The target is a MoaD/ThiS family protein from Betaproteobacteria, and the sequence shown may be one domain of it.

Target sequence: MSVVHINLPVPLRKLAKGATSIECQANTVLDALLKLDEIDASISARLLEDDRSALKRYINVYVDGKHISKTGGLQTTLANSSKLEIVTAFAGG

Starting nanobody, numbered sequentially from its first residue: QVQLVESGGGLVQAGGSLRLSCTASGYGFIIPMMAWYRQAPGKERELVAAIVNVDVKLYADSVKGRFTISRDNTKNTVSLQMDSLKPEDTAVYYCNAEARNIETGTIEDFWGQGTQVTVSS

The structures and the changes in binding discussed here were all computed by a structural model, not measured; they are likely, but remain unverified.

## Variant 1: Val52Phe, Leu58Tyr and Tyr59Glu

Following Val52Phe, Leu58Tyr and Tyr59Glu, all in CDR2, this binder was predicted to bind the target much more weakly than the starting design, which remained the running best. In that design, Val52 packed against the target's helix residues Glu38 and Ile39. Leu58 filled a largely nonpolar site formed by the target's Ala16, Ala19, Ile22 and Ile39, and Tyr59 paired backbone to backbone with the target's Thr20 and Ser21. The model could not place any of the three new residues with confidence. One plausible contribution is that Tyr58, bulkier and more polar than leucine, suited the nonpolar site poorly, but the three replacements were not separated.

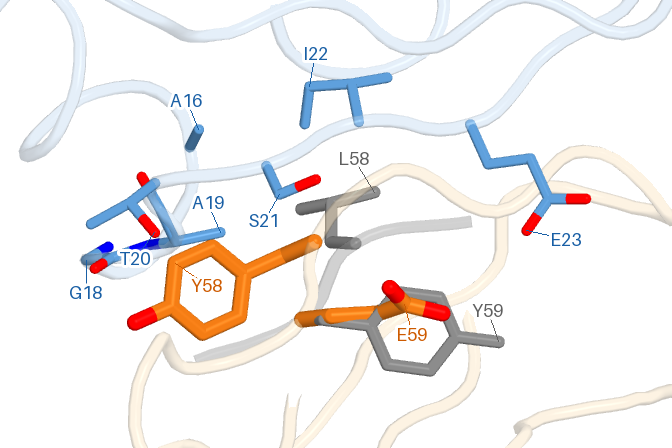
Leu58Tyr and Tyr59Glu, with the old side chains in gray, the new ones in orange and target residues including Ala19, Thr20, Ser21 and Ile22 in blue, the variant being laid onto the earlier design's pose. The close-ups each come from a single predicted structure, whose polar contacts are dashed; the text goes by what most predictions agree on, which may be fewer bonds.

## Variant 2: Asn53Pro, Asp55Leu and Tyr59Thr

The thing to know about Asn53Pro, Asp55Leu and Tyr59Thr is that together they were predicted to weaken the interaction with the target greatly, so none was kept. All three positions lie in CDR2. In the running best, Asn53 came only marginally close to the target's Glu38, while Asp55 formed a salt bridge with the target's Lys35, despite having the like-charged Glu38 nearby. Tyr59 again contributed backbone pairing with Thr20 and Ser21. No reliable position was predicted for the replacements. Leucine carries no charge and cannot form a salt bridge with Lys35, which may account for part of the loss; the shares of Pro53 and Thr59 are unknown.

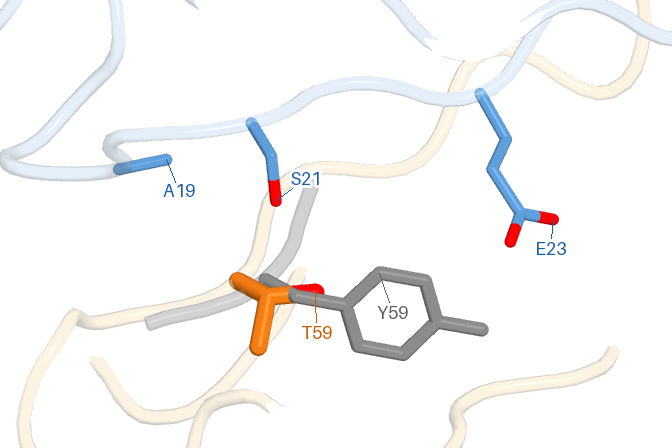
Tyr59Thr beside the target's Ala19, Ser21 and Glu23.

## Variant 3: Met33Phe and Leu58Phe

On my reading of the model, Met33Phe with Leu58Phe was a large predicted loss for binding, and the starting design stayed the running best. Met33, in CDR1, had packed on the target's loop residue Lys17, and Leu58, in CDR2, on Ala16, Ala19, Ile22 and Ile39. Neither phenylalanine was placed confidently. Phenylalanine is nonpolar, so polarity is not the difficulty here; its larger, rigid ring may simply have fitted less well than the flexible side chains it replaced. This variant alone does not show which position mattered more.

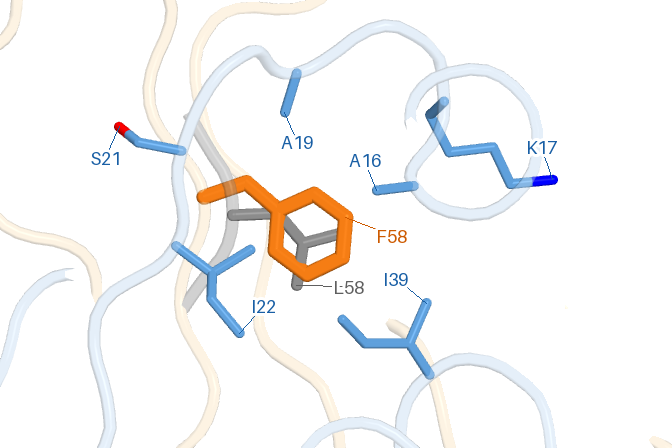
Leu58Phe near the target's Ala16, Ala19, Ile22 and Ile39.

## Variant 4: Met33Phe

Met33Phe, tested alone, likely made the binder, relative to the running best, a looser binder, and it was not retained. The predicted loss was clear, though smaller than that of the preceding pair, which suggests that Leu58Phe had added harm of its own. Phe33 still packed on the target's Lys17, as Met33 had. Elsewhere, the binder's Val56 gained packing on the target's Lys35, while Val52 lost its packing on Ile39. Since the contact with Lys17 survived, its presence alone does not explain the result; the stiffer aromatic ring may have made a poorer fit than methionine's flexible chain.

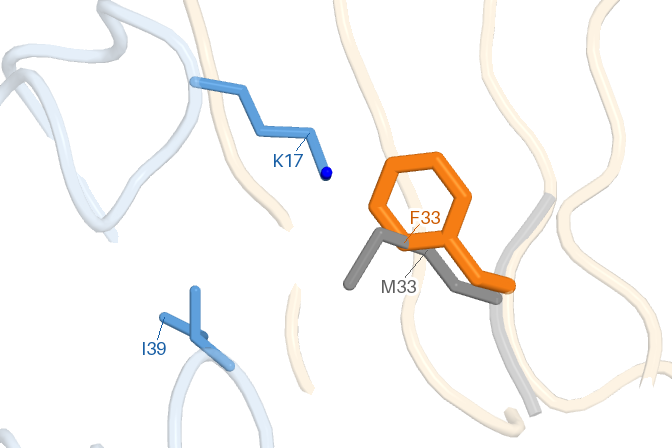
Met33Phe against the target's Lys17, with Ile39 also drawn.

## Variant 5: Val56Pro

From what the model says, Val56Pro likely had no appreciable effect on binding, and the running best was left unchanged. In CDR2, Val56 had packed on the target's Glu38 and Ile39; Pro56 kept both contacts and added Lys35. The neighbouring Asp55 also shifted its contacts. It now packed on the target's Cys24 and Gln25, its side chain hydrogen-bonded to the backbone of Gln25, and it no longer lay close to the like-charged Glu38. These look like improvements, yet no predicted gain followed, and the contacts do not reveal what offset them. Proline is itself a compact nonpolar residue, which may be why it was tolerated.

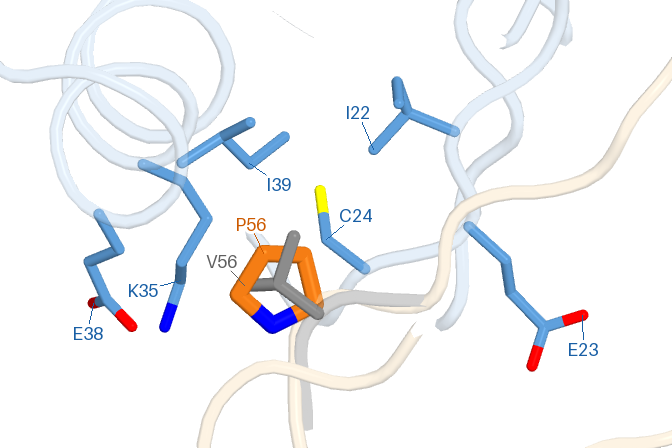
Val56Pro near the target's Lys35, Glu38 and Ile39.

## Variant 6: Val52Ile, Val56Ile and Lys57Phe

For the variant carrying Val52Ile, Val56Ile and Lys57Phe, the predicted strength of binding shrank severely, and the starting design was retained. Val52 and Val56 had both packed on the target's Glu38 and Ile39. Lys57, also in CDR2, had paired backbone to backbone with the target's strand residue Glu23 and packed on it as well. None of the new side chains could be located with confidence. The two isoleucines were modest enlargements of nonpolar residues, whereas Lys57Phe removed a positive charge beside an acidic one. That last change is a reasonable suspect, although this variant does not isolate it.

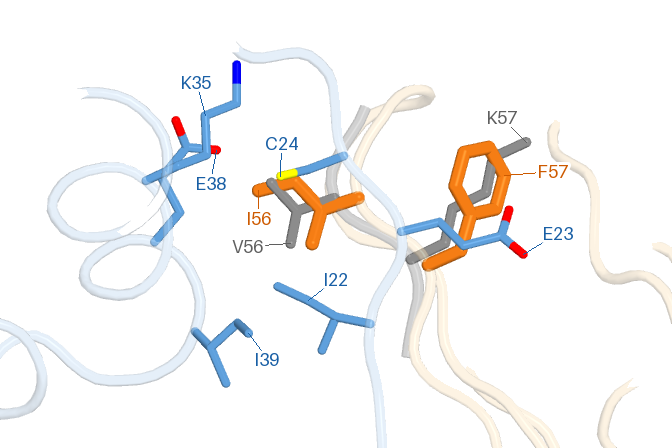
Val56Ile and Lys57Phe, with the target's Glu23, Glu38 and Ile39 among the residues drawn.

## Variant 7: Asn53Gln and Val56Trp

Following Asn53Gln and Val56Trp, this binder was predicted to bind the target far more weakly than the running best, which therefore did not change. Asn53 made only a marginal approach to the target's Glu38, and Val56 packed on Glu38 and Ile39. The model gave no trustworthy placement for either replacement in CDR2. Glutamine retains the amide group of asparagine on a slightly longer chain, while tryptophan is very much larger than valine. Excess bulk at position 56 is thus a plausible cause, but the effect of Gln53 was not tested separately.

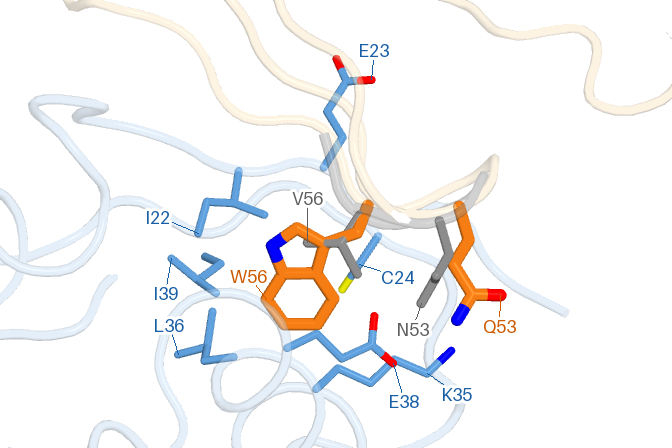
Asn53Gln and Val56Trp, with the target's Lys35, Glu38 and Ile39 among the residues drawn.

## Variant 8: Val56Ala, Leu58Phe and Tyr59Phe

The thing to know about Val56Ala, Leu58Phe and Tyr59Phe is that the combination was predicted to weaken the interaction with the target heavily; the running best was still the starting design. These neighbouring CDR2 positions had supplied packing on the target's Glu38 and Ile39 (Val56), packing on Ala16, Ala19, Ile22 and Ile39 (Leu58), and backbone pairing with Thr20 and Ser21 (Tyr59). No confident arrangement emerged for the new residues. Leu58Phe had already appeared in a poorly ranked pair, and its bulk may again have been unsuitable, but Ala56 and Phe59 could have contributed too.

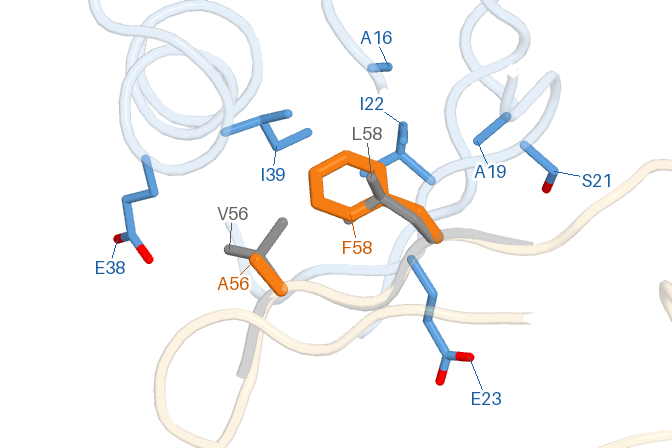
Val56Ala and Leu58Phe, laid onto the earlier design's pose, near the target's Ala16, Ala19, Ile22 and Ile39.

## Variant 9: Leu58Ile and Tyr59Lys

On my reading, Leu58Ile with Tyr59Lys was a substantial predicted loss for binding, and neither replacement was carried forward. Leu58 had occupied the nonpolar site formed by the target's Ala16, Ala19, Ile22 and Ile39, next to the backbone pairing of Tyr59 with Thr20 and Ser21. Both new CDR2 side chains were left without a dependable position. Isoleucine is about as nonpolar and as large as leucine, so neither property accounts for the result. With two replacements made together and no reliable contacts to compare, the cause remains open.

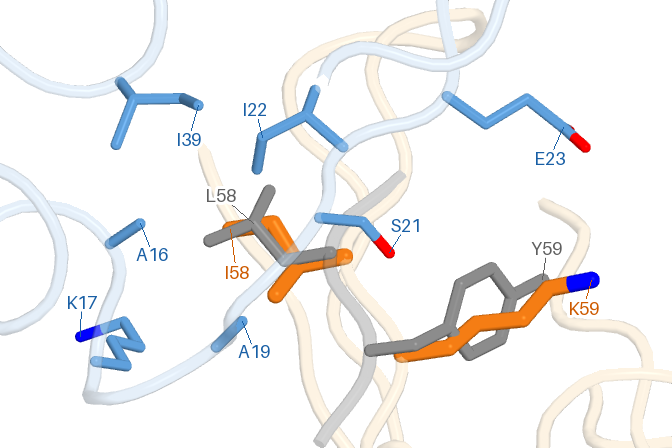
Leu58Ile and Tyr59Lys beside the target's Ala16, Ala19, Ser21 and Ile22.

## Variant 10: Val54Tyr, Asp55Glu and Leu58Met

Val54Tyr, Asp55Glu and Leu58Met likely made the binder, relative to the running best, a tighter binder by a clear margin. All three CDR2 replacements were carried forward in the new running best. Position 54 had no steady contact with the target before or after the change. Glu55 preserved both the salt bridge with the target's Lys35 and the proximity to the like-charged Glu38. Met58 kept all of leucine's packing partners: Ala16, Ala19, Ile22 and Ile39. Elsewhere, the binder's Lys57 gained a salt bridge with the target's Glu23, while Val52 lost its packing on Ile39. The new pairing of opposite charges may have helped, but the gain cannot be assigned to any one replacement.

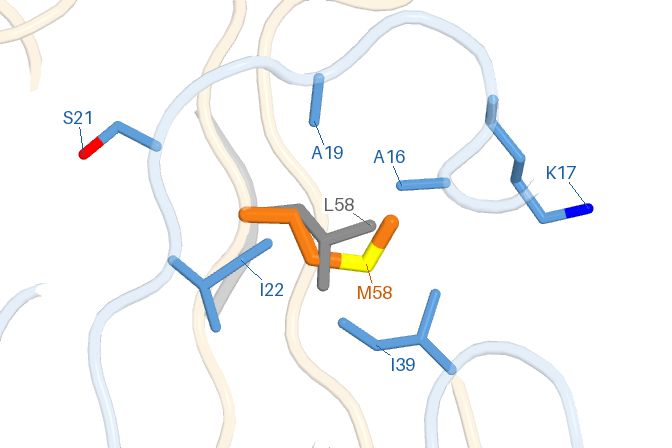
Leu58Met among the target's Ala16, Ala19, Ile22 and Ile39.

## Variant 11: Met58Tyr and Glu98Trp

From what the model says, Met58Tyr and Glu98Trp together likely diminished binding by a large amount, so the binder with Tyr54, Glu55 and Met58 remained the running best. Met58 had packed in the nonpolar site of the target's Ala16, Ala19, Ile22 and Ile39. Glu98, in CDR3, had formed a salt bridge with the target's Lys17. Neither aromatic replacement was placed with confidence. Tryptophan has no charge with which to replace that salt bridge, a likely contributor to the loss, although Tyr58 had also featured in an earlier unfavorable combination.

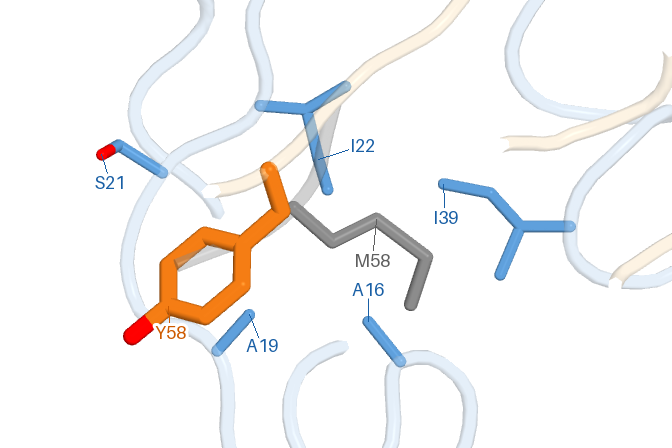
Met58Tyr near the target's Ala16, Ala19, Ile22 and Ile39.

## Variant 12: Tyr59Leu

For the Tyr59Leu variant, the predicted strength of binding shrank markedly, even though this was a single replacement, and the running best stood. Leu59, in CDR2, retained the backbone pairing that Tyr59 had made with the target's Thr20 and Ser21. The only other recorded shift was at the binder's Met58, which gained packing on the target's Lys17 and lost it on Ala19. Those small changes do not convincingly explain so large an effect. They do show that preserving the backbone pairing was not sufficient: the side chain at position 59 also mattered to the prediction.

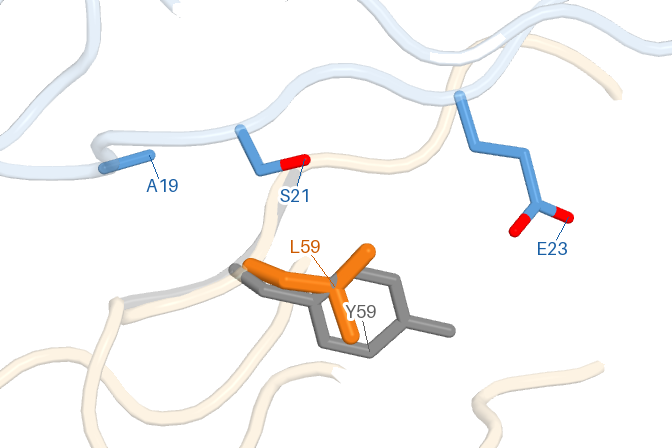
Tyr59Leu beside the target's Ala19, Ser21 and Glu23.

## Variant 13: Lys57Gly and Tyr59Thr

Following Lys57Gly and Tyr59Thr, this binder was predicted to bind the target much more weakly, and the running best was kept. In it, Lys57 paired with the target's Glu23 through the backbone, packed on that residue and formed a salt bridge with it, while Tyr59 paired with Thr20 and Ser21. Neither CDR2 replacement received a confident placement. Glycine has no side chain with which to form the salt bridge, which probably contributed. Thr59 may have cost something as well; its earlier appearance was also in a poorly ranked combination.

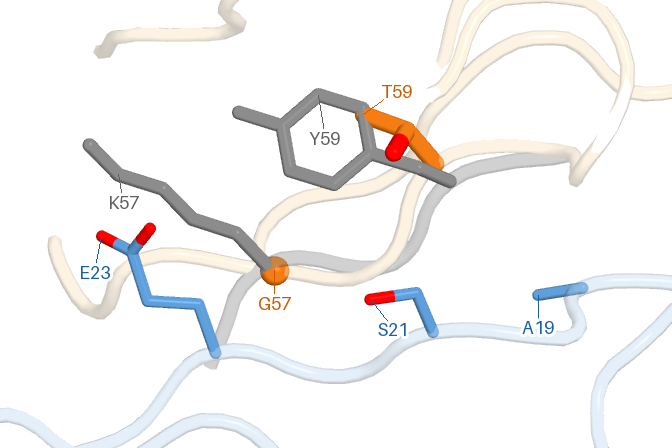
Lys57Gly and Tyr59Thr, laid onto the earlier design's pose, beside the target's Ala19, Ser21 and Glu23.

## Variant 14: Asn53Arg and Lys57Asn

The thing to know about Asn53Arg and Lys57Asn is that the pair was predicted to weaken the interaction with the target strongly. Neither was adopted. Asn53 was by now hydrogen-bonded with the target's Glu38, and Lys57 held Glu23 through backbone pairing, packing and a salt bridge. The model was unsure where either new CDR2 side chain would lie. An arginine near the acidic Glu38 might have seemed favorable on charge alone, but any such benefit did not rescue the pair. Asparagine is neutral and cannot replace the salt bridge of Lys57, which is the simpler partial explanation.

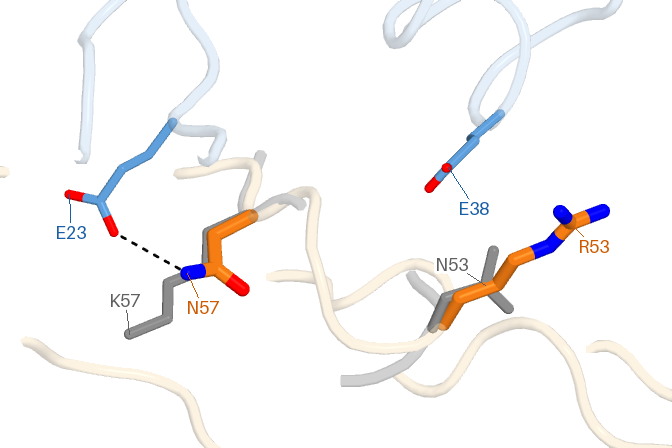
Asn53Arg and Lys57Asn near the target's Glu38 and Glu23.

## Variant 15: Tyr59Arg

As I read the prediction, Tyr59Arg was a non-event for binding, and tyrosine was retained in the running best. Arg59 kept the backbone pairing with the target's Thr20 and Ser21, and no other contact changed. The unchanged contacts agree with the unchanged outcome, but they do not explain why arginine was tolerated here when leucine, which kept the same pairing, was not. Arginine's long, polar side chain may suit this position better than a purely nonpolar one.

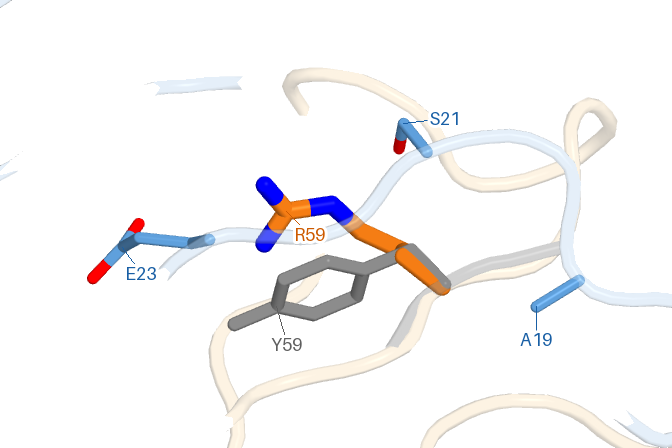
Tyr59Arg beside the target's Ala19, Ser21 and Glu23.

## Variant 16: Val56Ile

Val56Ile, made alone, likely produced a tighter binder than the running best by a clear margin, and Ile56 was carried forward. In CDR2, Val56 had packed on the target's Lys35, Glu38 and Ile39. Ile56 kept Glu38 and Ile39 but exchanged Lys35 for the strand residue Cys24. The slightly larger nonpolar side chain may have filled this part of the surface better. The same replacement had appeared earlier beside Val52Ile and Lys57Phe in a much weaker predicted binder, so the fault there more probably lay with its companions, although the backgrounds differed.

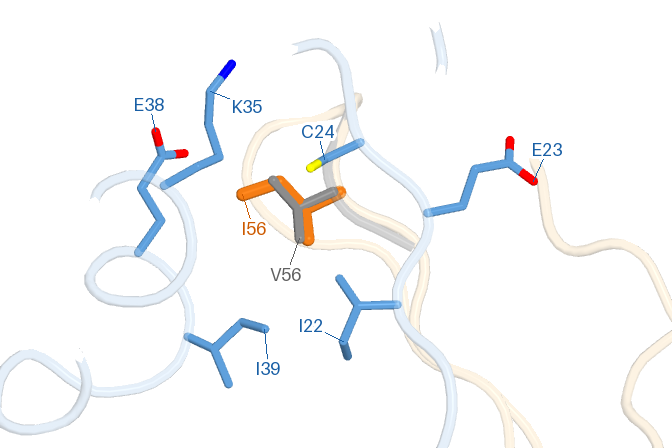
Val56Ile near the target's Cys24, Lys35, Glu38 and Ile39.

## Variant 17: Met33Phe, Glu55Val and Lys57Asn

From what the model says, Met33Phe, Glu55Val and Lys57Asn together likely diminished binding severely, leaving the running best with Ile56 in place. Phe33, in CDR1, still packed on the target's Lys17. In CDR2, Glu55 had formed a salt bridge with Lys35, packed on Gln25 and used its side chain to hydrogen-bond to the backbone of Gln25; Val55 made only slight contact with Glu23 and Cys24. Asn57 kept the backbone pairing with Glu23 but lost the packing and the salt bridge. Losing both charged contacts at once is a plausible reason for the decline, though Phe33 may have added to it.

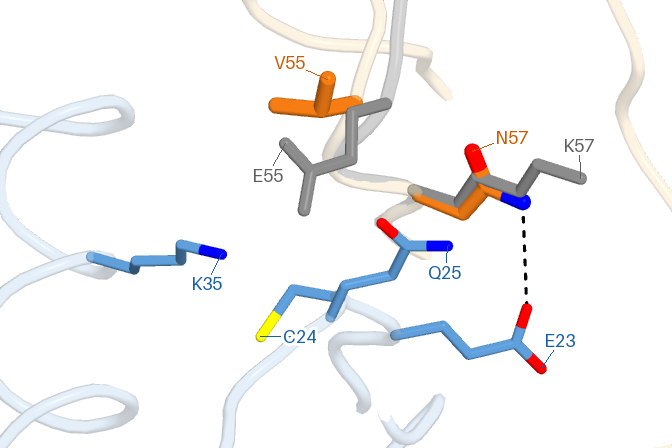
Glu55Val and Lys57Asn near the target's Glu23, Cys24, Gln25 and Lys35.

## Variant 18: Ile102Arg and Asp109Asn

For the Ile102Arg and Asp109Asn variant, the predicted strength of binding grew clearly, and both replacements entered the running best. Both positions are in CDR3, and neither had a steady contact with the target before or after the change. The first exchanged a nonpolar residue for a positively charged one, and the second removed a negative charge. The contacts therefore offer no explanation for the improvement, nor can it be divided between the two replacements.

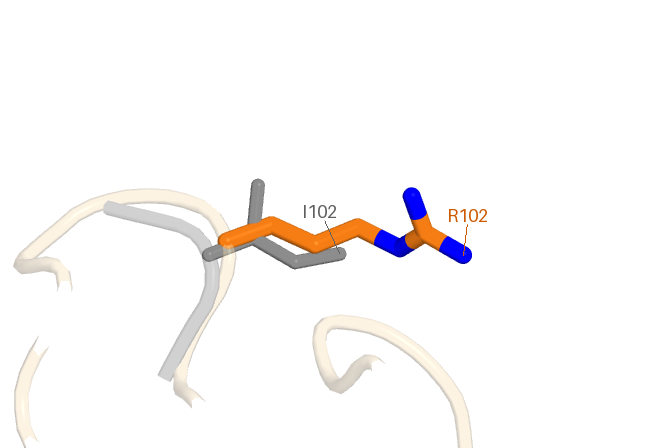
Ile102Arg in CDR3, where no target residue is close enough to be drawn.

## Variant 19: Glu55Lys and Tyr59Phe

Following Glu55Lys and Tyr59Phe, this binder was predicted to bind the target about as strongly as before, and neither CDR2 replacement was adopted. Glu55 had formed a salt bridge with the target's Lys35, packed on Gln25 and hydrogen-bonded through its side chain to that residue's backbone. Lys55 gave up these contacts but formed a salt bridge with Glu38 instead. Phe59 retained the backbone pairing with Thr20 and Ser21. Exchanging one salt bridge for another may explain the balance, although opposing effects of the two replacements cannot be excluded.

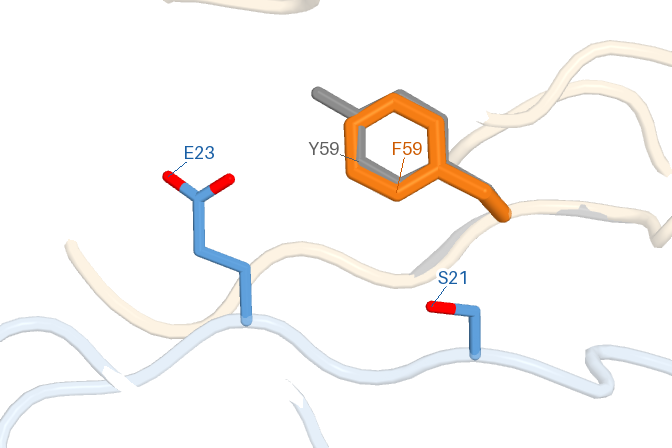
Tyr59Phe beside the target's Ser21 and Glu23.

## The overall best

The overall best was the binder that combined Val54Tyr, Asp55Glu, Val56Ile, Leu58Met, Ile102Arg and Asp109Asn. It was predicted to bind far more strongly than the starting design.

Sequence of the overall best: QVQLVESGGGLVQAGGSLRLSCTASGYGFIIPMMAWYRQAPGKERELVAAIVNYEIKMYADSVKGRFTISRDNTKNTVSLQMDSLKPEDTAVYYCNAEARNRETGTIENFWGQGTQVTVSS

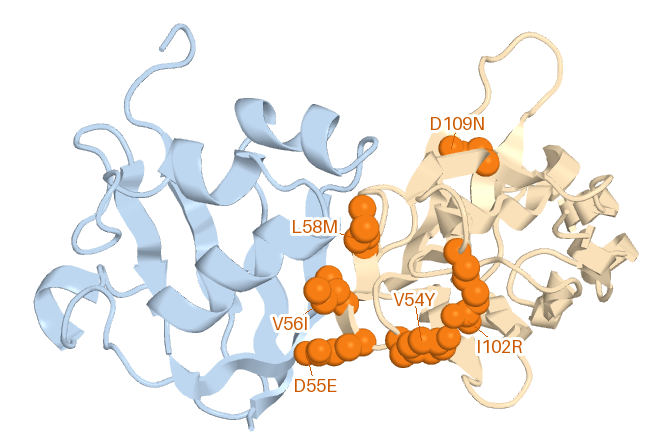
The whole final complex, with the target in pale blue, the binder in pale orange and the side chains that differ from the starting design as orange spheres.

## What this target wants from a binder

The predictions favor a binder whose CDR2 lies along the target's strand from Thr20 to Gln25 and reaches the helix residues Lys35, Glu38 and Ile39. Backbone pairing at positions 57 and 59 accompanies this arrangement, but Tyr59Leu showed that pairing alone is not enough. At position 59, tyrosine or arginine is favored over leucine; phenylalanine was tolerated in one pair but appeared in a failed combination in another background.

Position 58 needs a flexible, nonpolar side chain for the site formed by Ala16, Ala19, Ile22 and Ile39. Leucine and methionine both served, whereas phenylalanine and tyrosine are best avoided. Position 56 favors a mid-sized aliphatic residue, with isoleucine the best seen and proline neutral relative to valine. Alanine and tryptophan appeared there only in failed combinations.

Charge should be matched to the target. Lysine at position 57 suits Glu23, and every variant that replaced it was predicted to be much weaker, though always with other changes present. At position 55, an acid can engage Lys35 and a lysine can engage Glu38, while the uncharged leucine and valine occurred only in losing combinations. Glu98 appears worth keeping opposite Lys17, on the evidence of one double replacement.

Methionine is favored over phenylalanine at position 33. Val52 and Asn53 are prudent to retain, but their replacements were never tested alone. Leu47, Asp61 and Lys64 also touch the target and were not varied. Finally, the gain with Arg102 and Asn109 is a reminder that residues without direct contacts can alter the prediction for reasons the interface does not show.